Substitutions in a nanobody against a bacterial ASCH domain

The target is an ASCH domain-containing protein from bacteria, and the sequence shown may be one domain of it.

Target sequence: MKRIQFVSDPLVEQIIEGKKTASVAKVGEVEHDEDEYNSALVVGEYYAVYDSQFIHKCTIRIAAMELCRWNAIPERLWRGETNASAEEFKQDHLDYFHNPPEDFEFIAYYFELTEIVNSACVGYSNLT

Starting nanobody: QVQLVESGGGVVQPGRSLRLSCAASGSISSILSMGWYRQAPGKQRELVASIFRSDGYTNYADSVKGRFTISRDNSKNTMYLQMNSLKPEDTAVYYCYALAWSPITPDTYRIAQYWGQGTQVTVSS

In silico complex, binder last:
Amino acid sequence: MKRIQFVSDPLVEQIIEGKKTASVAKVGEVEHDEDEYNSALVVGEYYAVYDSQFIHKCTIRIAAMELCRWNAIPERLWRGETNASAEEFKQDHLDYFHNPPEDFEFIAYYFELTEIVNSACVGYSNLT
Amino acid sequence: QVQLVESGGGVVQPGRSLRLSCAASGSISSILSMGWYRQAPGKQRELVASIFRSDGYTNYADSVKGRFTISRDNSKNTMYLQMNSLKPEDTAVYYCYALAWSPITPDTYRIAQYWGQGTQVTVSS
């Protein structure tokens, strides 16, 4: 199964709660696997979602992608990122995109939660 | 899936004009964005101009604003770069590029980058 790691645990909790339904990638990153923690992004495929400690928390299916411009943030994207506005979305992603110019292109991907790993079972298995 | 072929490069004197063409073929309905990059010897490839397919939004590098114009002819699946007031600093290999949907299986696909082979533009007296 392909993999996605979120180094911010609140983002994984938002996915599990059904609040976060979108995320972003850089154009160059969607074409290849670069490490064992993050797989290439492909519409129609399933992804094991890992937290900051590389614990499998849930499974998603990527349902759609969209090529976006920094000066035209889609409402679906900032709502799926749990933001209140395009401006809040941009503020939250400045560091990730390294203060991008107005015309910067990036990828939005949209996903559906398909499985939640039982955290009680995960907690018991980690008692060592 | 998408093939891109550039033409229109050449050697010209400063202050003259050239028009580059990029003919797209294959899965052209899958194209999301097209544009031009250039690479001078010893430099990194840089964006020159682009056009976003969904709304026609155009973007230009600061160094070419007011001199270069990107356009497209949908009836010929061809993108153009009109280069006016050429300077020696514009000397480079110019590459057409596209971002397009790329199917992997009948049920899976991704966005991929496609590049032309490049066309040389030389501006010298």

Residues are numbered sequentially along each chain, with no antibody numbering scheme. All structures and binding outcomes here are computed, not measured.

The starting design uses all three CDRs. From CDR1, Leu32 rests on the target's strand residue Leu67, and Ser33 hydrogen bonds to the target's Glu105. From CDR2, Phe52 covers the target's Leu67, Arg69 and Glu105, Asp55 pairs with Arg69, and Tyr57 and Asn59 reach Asn71 and Asp103. CDR3 lays Leu99, Trp101 and Ile111 over the target's Val27, Met65, Leu67 and Ile107, runs Thr108 and Tyr109 along the stretch from Val42 to Glu45, and meets Glu31 with Arg110 and Gln113. Each design below is compared with the template, the best design so far, which is initially this one.

Design 1. L32F/F52M is predicted to be harmful. In the template, both residues lie against the target's Leu67, and Phe52 also spans Arg69 and Glu105. The variant has no reliable pose, so its contacts cannot be read. A larger residue at 32 may crowd the site, or methionine may be a poor stand-in for a flat ring, but the effects cannot be separated.

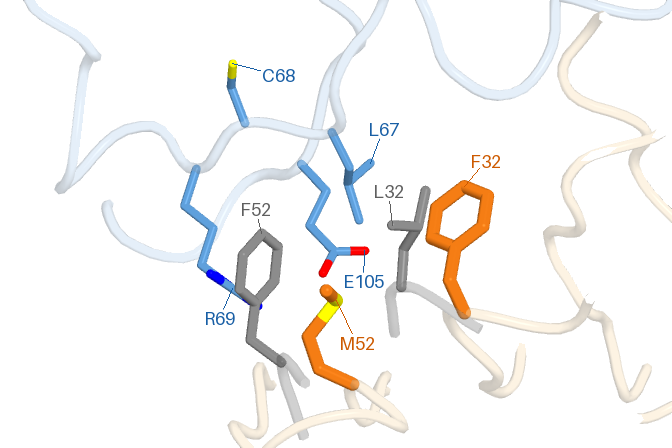
L32F/F52M beside the target's Leu67, Cys68, Arg69 and Glu105, with old side chains in gray, new ones in orange and target residues in blue. The close-ups each come from a single predicted structure, whose polar contacts are dashed; a bond that most other predictions lack is treated as absent in the text.

Design 2. With D55R, predicted affinity is lower. The template's Asp55 forms a salt bridge with the target's Arg69, and the variant cannot be placed with confidence. The likely cause is that reversing the charge replaces an attraction with repulsion between arginines.

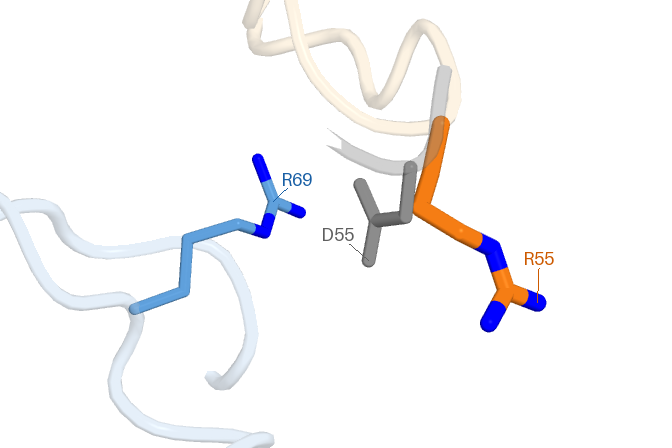
D55R and the target's Arg69.

Design 3. I111T is predicted to be very harmful. The binder's Ile111 sits against the target's Leu67 and Ile107, a hydrophobic patch on the strands, and with threonine no dependable pose emerges. Threonine is shorter and carries a hydroxyl, and either feature could be a poor match for this surface.

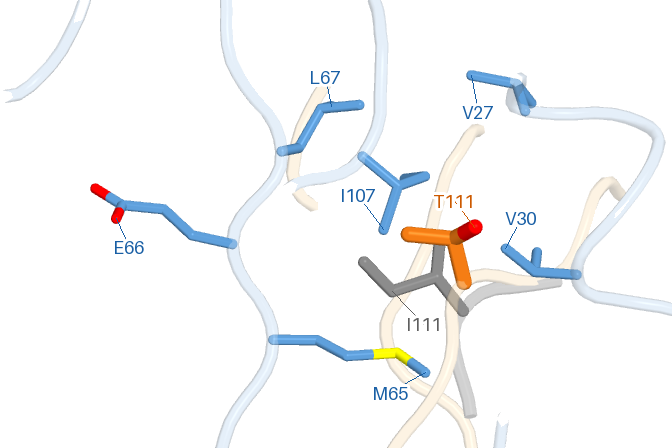
I111T overlaid on the template's pose, with the target's Val27, Val30, Met65, Leu67 and Ile107.

Design 4. I111V also gives much lower predicted affinity. Valine is nonpolar and just one carbon short of isoleucine, yet the pose is again uncertain. Polarity alone therefore cannot explain design 3, and the position seems to need the full reach of isoleucine toward the target's Leu67 and Ile107.

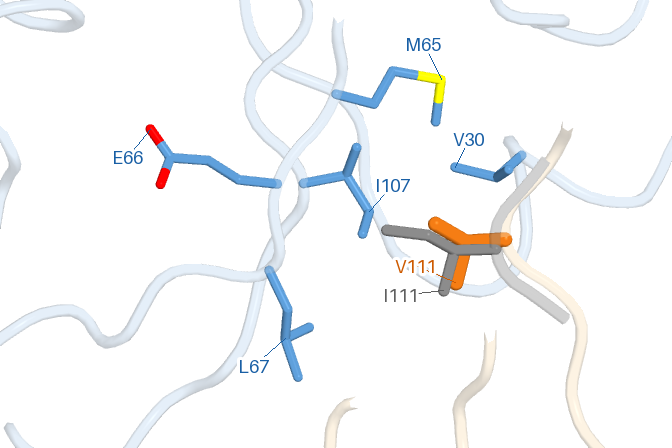
I111V among the target's Val30, Met65, Glu66, Leu67 and Ile107.

Design 5. L99I is predicted to be helpful. Ile99 touches the same target residues as leucine, Val27 and Leu67, while elsewhere the binder's Thr108 loses contact with Glu45 and its Gln113 stops packing against Glu31. These contacts do not explain the gain, although branching closer to the backbone may fit the patch better or steady CDR3. This design becomes the template.

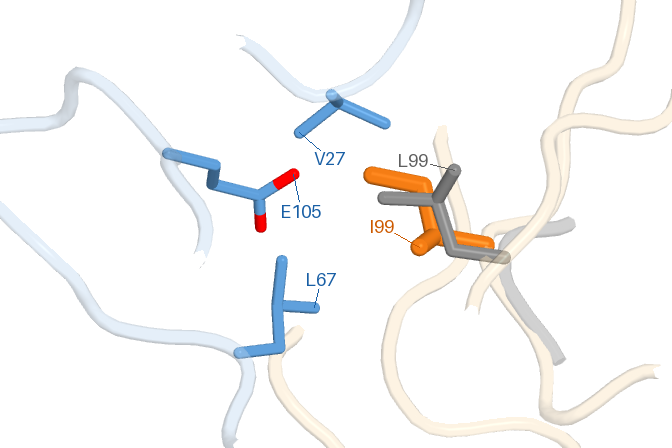
L99I with the target's Val27, Leu67 and Glu105.

Design 6. For L32I/Y109M, predicted affinity is far lower. The template has Leu32 on the target's Leu67, and Tyr109 both leaning on Val43 and hydrogen bonding to it, backbone to backbone. No trustworthy pose is found for the variant. Methionine could in principle keep that backbone bond, so side-chain shape probably matters, though at which position is unclear.

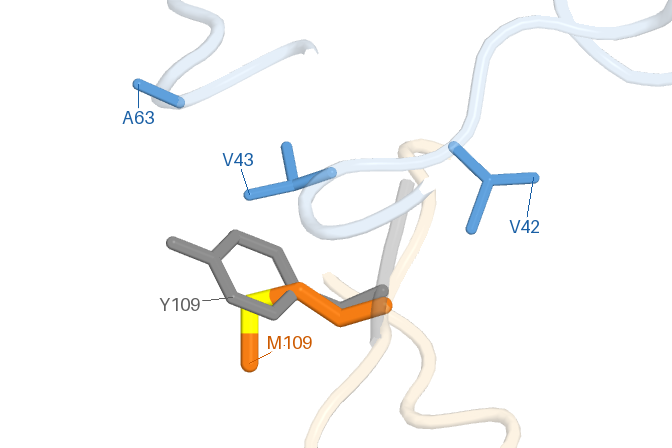
Y109M near the target's Val42, Val43 and Ala63.

Design 7. F52W raises predicted affinity. Trp52 keeps the contacts of phenylalanine with the target's Leu67, Arg69 and Glu105, extends to Cys68, and adds a hydrogen bond to Glu105. The indole probably suits this mixed surface because it offers both a broader face and an NH donor for the carboxylate. The template now carries L99I/F52W.

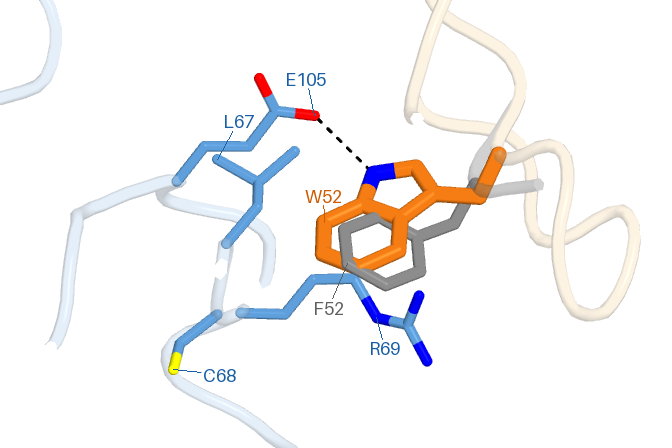
F52W against the target's Leu67, Cys68, Arg69 and Glu105.

Design 8. L32F/Y57E is predicted to be strongly harmful. Phe32 still touches the target's Leu67. Tyr57 lay against Arg69 and hydrogen bonded to Asn71, whereas Glu57 only grazes Arg69 despite its opposite charge. The binder's Trp52 also loses its Cys68 contact and its bond to Glu105. An acid may be unwelcome near the target's Asp103, but L32F appears in design 1 too and could be responsible.

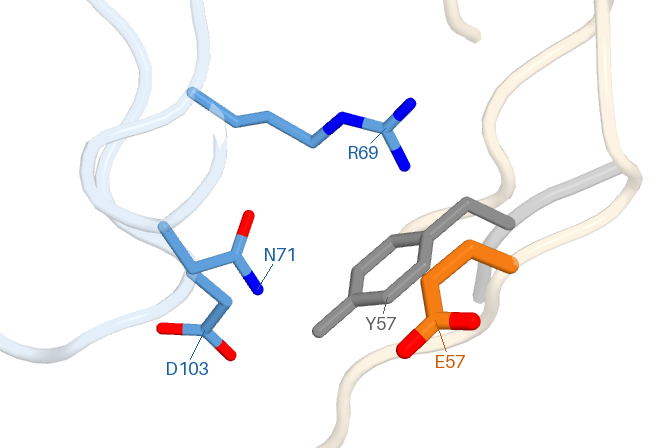
Y57E with the target's Arg69, Asn71 and Asp103.

Design 9. Y57W is predicted to be harmless, with no clear gain. Tryptophan stays against the target's Arg69 and reaches Asp103, but gives up the hydrogen bond to Asn71. That bond appears dispensable, or is offset by the new contact. The template keeps Tyr57.

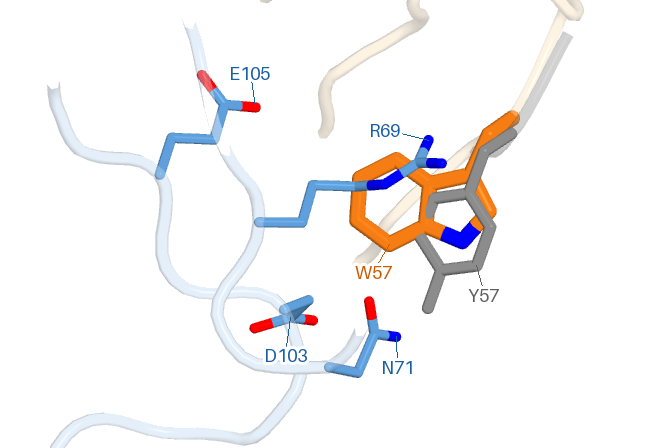
Y57W beside the target's Arg69, Asn71, Asp103 and Glu105.

Design 10. Y97H leaves predicted affinity about the same. The binder's Tyr97, at the base of CDR3, only brushes the target's Glu105, and histidine makes no consistent contact. There seems to be little to lose here in this template, and tyrosine stays.

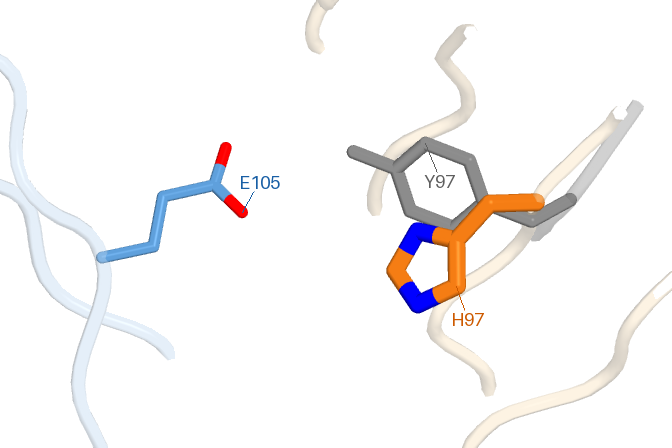
Y97H and the target's Glu105.

Design 11. Predicted affinity is lower with N59D/T108M. Asp59 touches the target's Asp103 as asparagine did, but now brings like charges together. Met108 keeps the contacts of threonine with the target's Val42 and Gly44 and adds Glu45. Repulsion at 59 is a plausible cause, though neither substitution is tested alone.

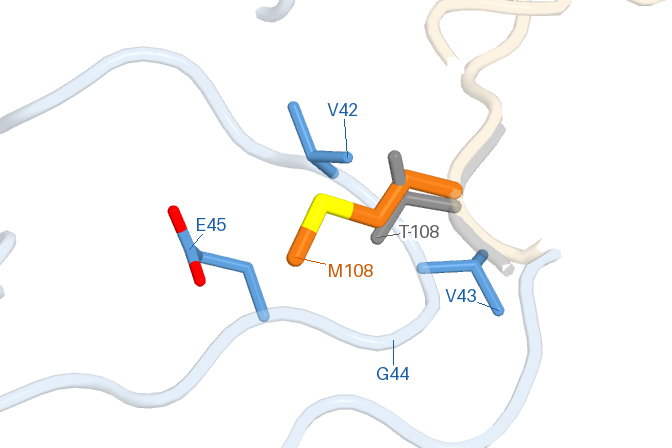
T108M along the target's Val42, Val43, Gly44 and Glu45.

Design 12. T108Y is predicted to be harmful. Tyrosine likewise adds contact with the target's Glu45 while staying on Val42 and Gly44, so touching more of the target is not enough. A bulky, mostly nonpolar ring may sit poorly beside that carboxylate.

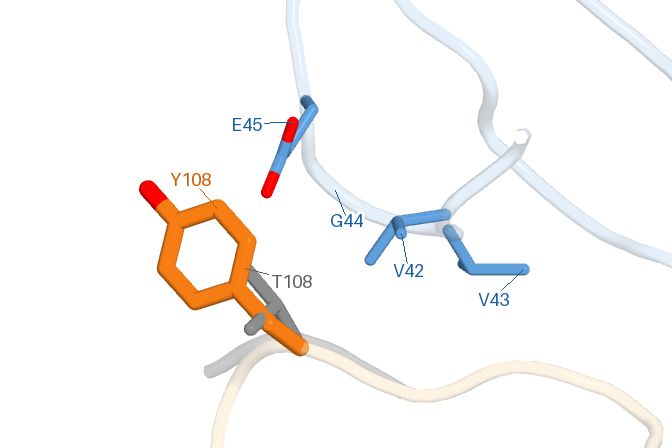
T108Y along the target's Val42, Val43, Gly44 and Glu45.

Design 13. With T108Q, predicted affinity is essentially unchanged. Glutamine meets the target's Val42 and Gly44 just as threonine does. The site apparently accepts a longer, flexible polar side chain without rewarding it, and the template is unchanged.

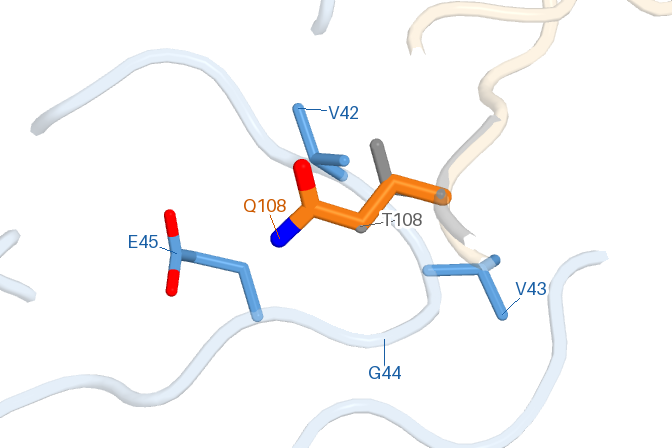
T108Q along the target's Val42, Val43, Gly44 and Glu45.

Design 14. Y109F is predicted to be harmless. Phenylalanine preserves both the backbone hydrogen bond and the packing with the target's Val43, which suggests that the tyrosine hydroxyl contributes little. With no gain, Tyr109 is retained.

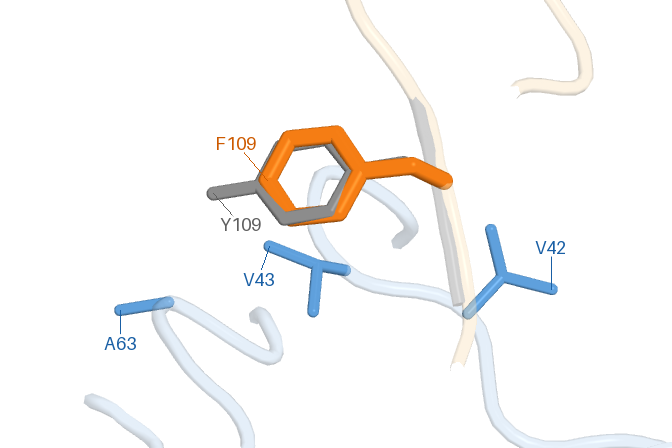
Y109F near the target's Val42, Val43 and Ala63.

Design 15. Y57H makes little difference to predicted affinity. Histidine remains against the target's Arg69 and hydrogen bonds to Asp103 in place of Asn71. As with tryptophan, staying on Arg69 seems to matter more than the choice of polar partner. The substitution is not carried forward.

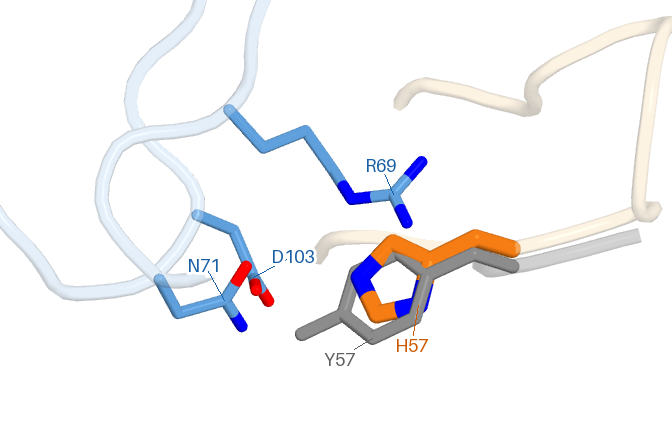
Y57H with the target's Arg69, Asn71 and Asp103.

Design 16. T108K/Q113R is predicted to be helpful. Lys108 leaves the target's Val42, stays on Gly44 and forms a salt bridge with Glu45. Arg113 keeps the Val27 contact, trades a backbone hydrogen bond to Glu31 for backbone-to-backbone bonds with Gly28 and Val30, and forms a salt bridge with Glu29. Elsewhere, the binder's Ile99 reaches Glu105, its Ile104 meets Tyr37, and its Arg110 bonds to the backbone of Glu29. Positive charges probably complement these acidic edges, though the credit belongs to the pair. Both join the template.

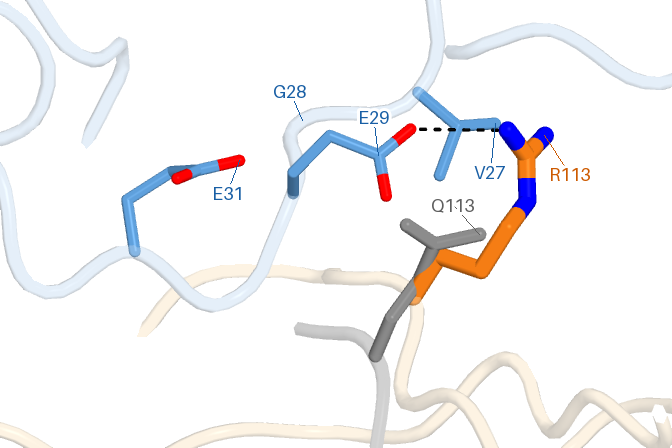
Q113R beside the target's Val27, Gly28, Glu29 and Glu31.

Design 17. W52F/R113Q, which restores two starting residues, lowers predicted affinity. Phe52 lacks the contact with the target's Cys68 and the hydrogen bond to Glu105. Gln113 returns to Glu31, abandoning Gly28, Glu29 and Val30. The binder's Arg110 also shifts to Glu31 and its Lys108 touches Val42, while its Tyr97 and Ile99 lose Glu105 and its Ile104 loses Tyr37. Since Lys108 is still present, the CDR3 arrangement of design 16 may depend on Arg113. However, losing Trp52 could account for the drop by itself. Both Trp52 and Arg113 stay.

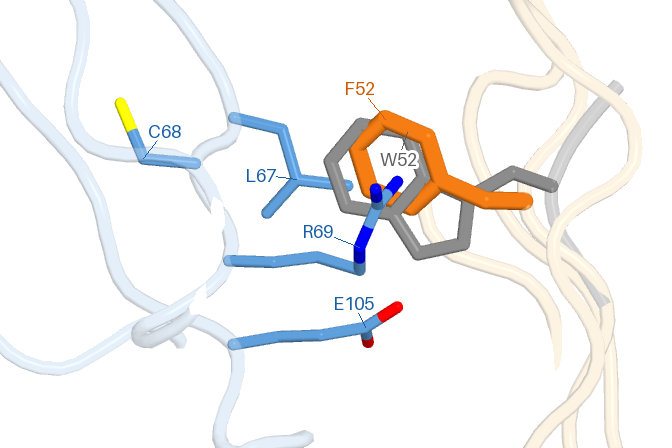
W52F against the target's Leu67, Cys68, Arg69 and Glu105.

Design 18. S33L/Y57Q is predicted to be harmless overall. Leu33 cannot make the hydrogen bond that serine makes to the target's Glu105, and it only skims Leu67. Gln57 loses Asn71 but lies against Arg69 and hydrogen bonds to it. The binder's Trp52 and Tyr97 lose their bonds to Glu105 and its Ile104 leaves Tyr37, while its Arg110 gains a salt bridge with the target's Asp33. Gains and losses may cancel, and the bonds to Glu105 do not seem essential. The template stands.

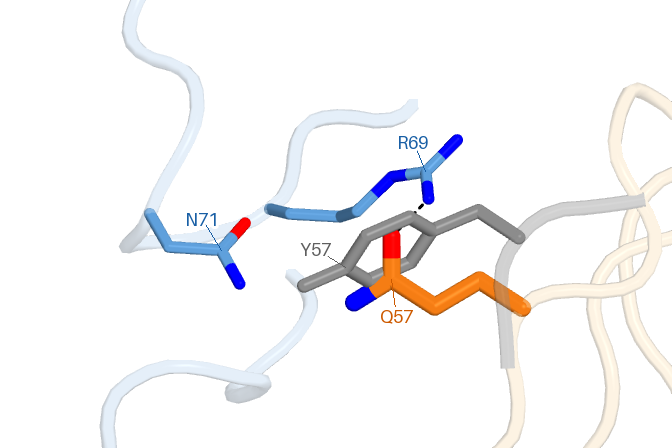
Y57Q with the target's Arg69 and Asn71.

The best design overall is design 16, which carries F52W/L99I/T108K/Q113R. Its modelled interface is confident, and its predicted affinity is far higher than that of the starting design.

Final sequence: QVQLVESGGGVVQPGRSLRLSCAASGSISSILSMGWYRQAPGKQRELVASIWRSDGYTNYADSVKGRFTISRDNSKNTMYLQMNSLKPEDTAVYYCYAIAWSPITPDKYRIARYWGQGTQVTVSS

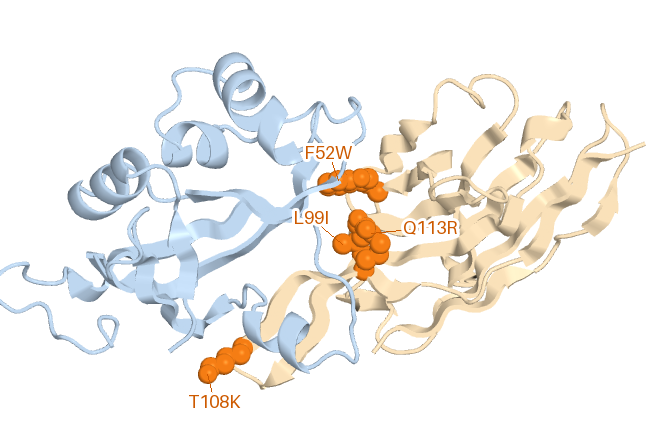
The whole final complex, with the target in pale blue, the binder in pale orange and side chains that differ from the start as orange spheres.

The predictions favor a binder that closely covers the hydrophobic patch around the target's Leu67. Binder position 111 needs isoleucine rather than a shorter residue, 99 does better with isoleucine than leucine, and 52 does best with the broad ring of tryptophan. Leu32 is safest kept, although its replacements are only tested alongside other substitutions.

Around that patch, the predictions favor complementary charge: Asp55 facing the target's Arg69, and Lys108 with Arg113, supported as a pair, facing Glu45 and Glu29. Position 109 accepts tyrosine or phenylalanine against the target's Val43, and position 57 tolerates several uncharged side chains that stay on Arg69. The predictions argue against shrinking 111, a positive charge at 55 and tyrosine at 108. Less certainly, they also disfavor methionine at 52, 108 or 109, and acids at 57 or 59 near the target's Asp103.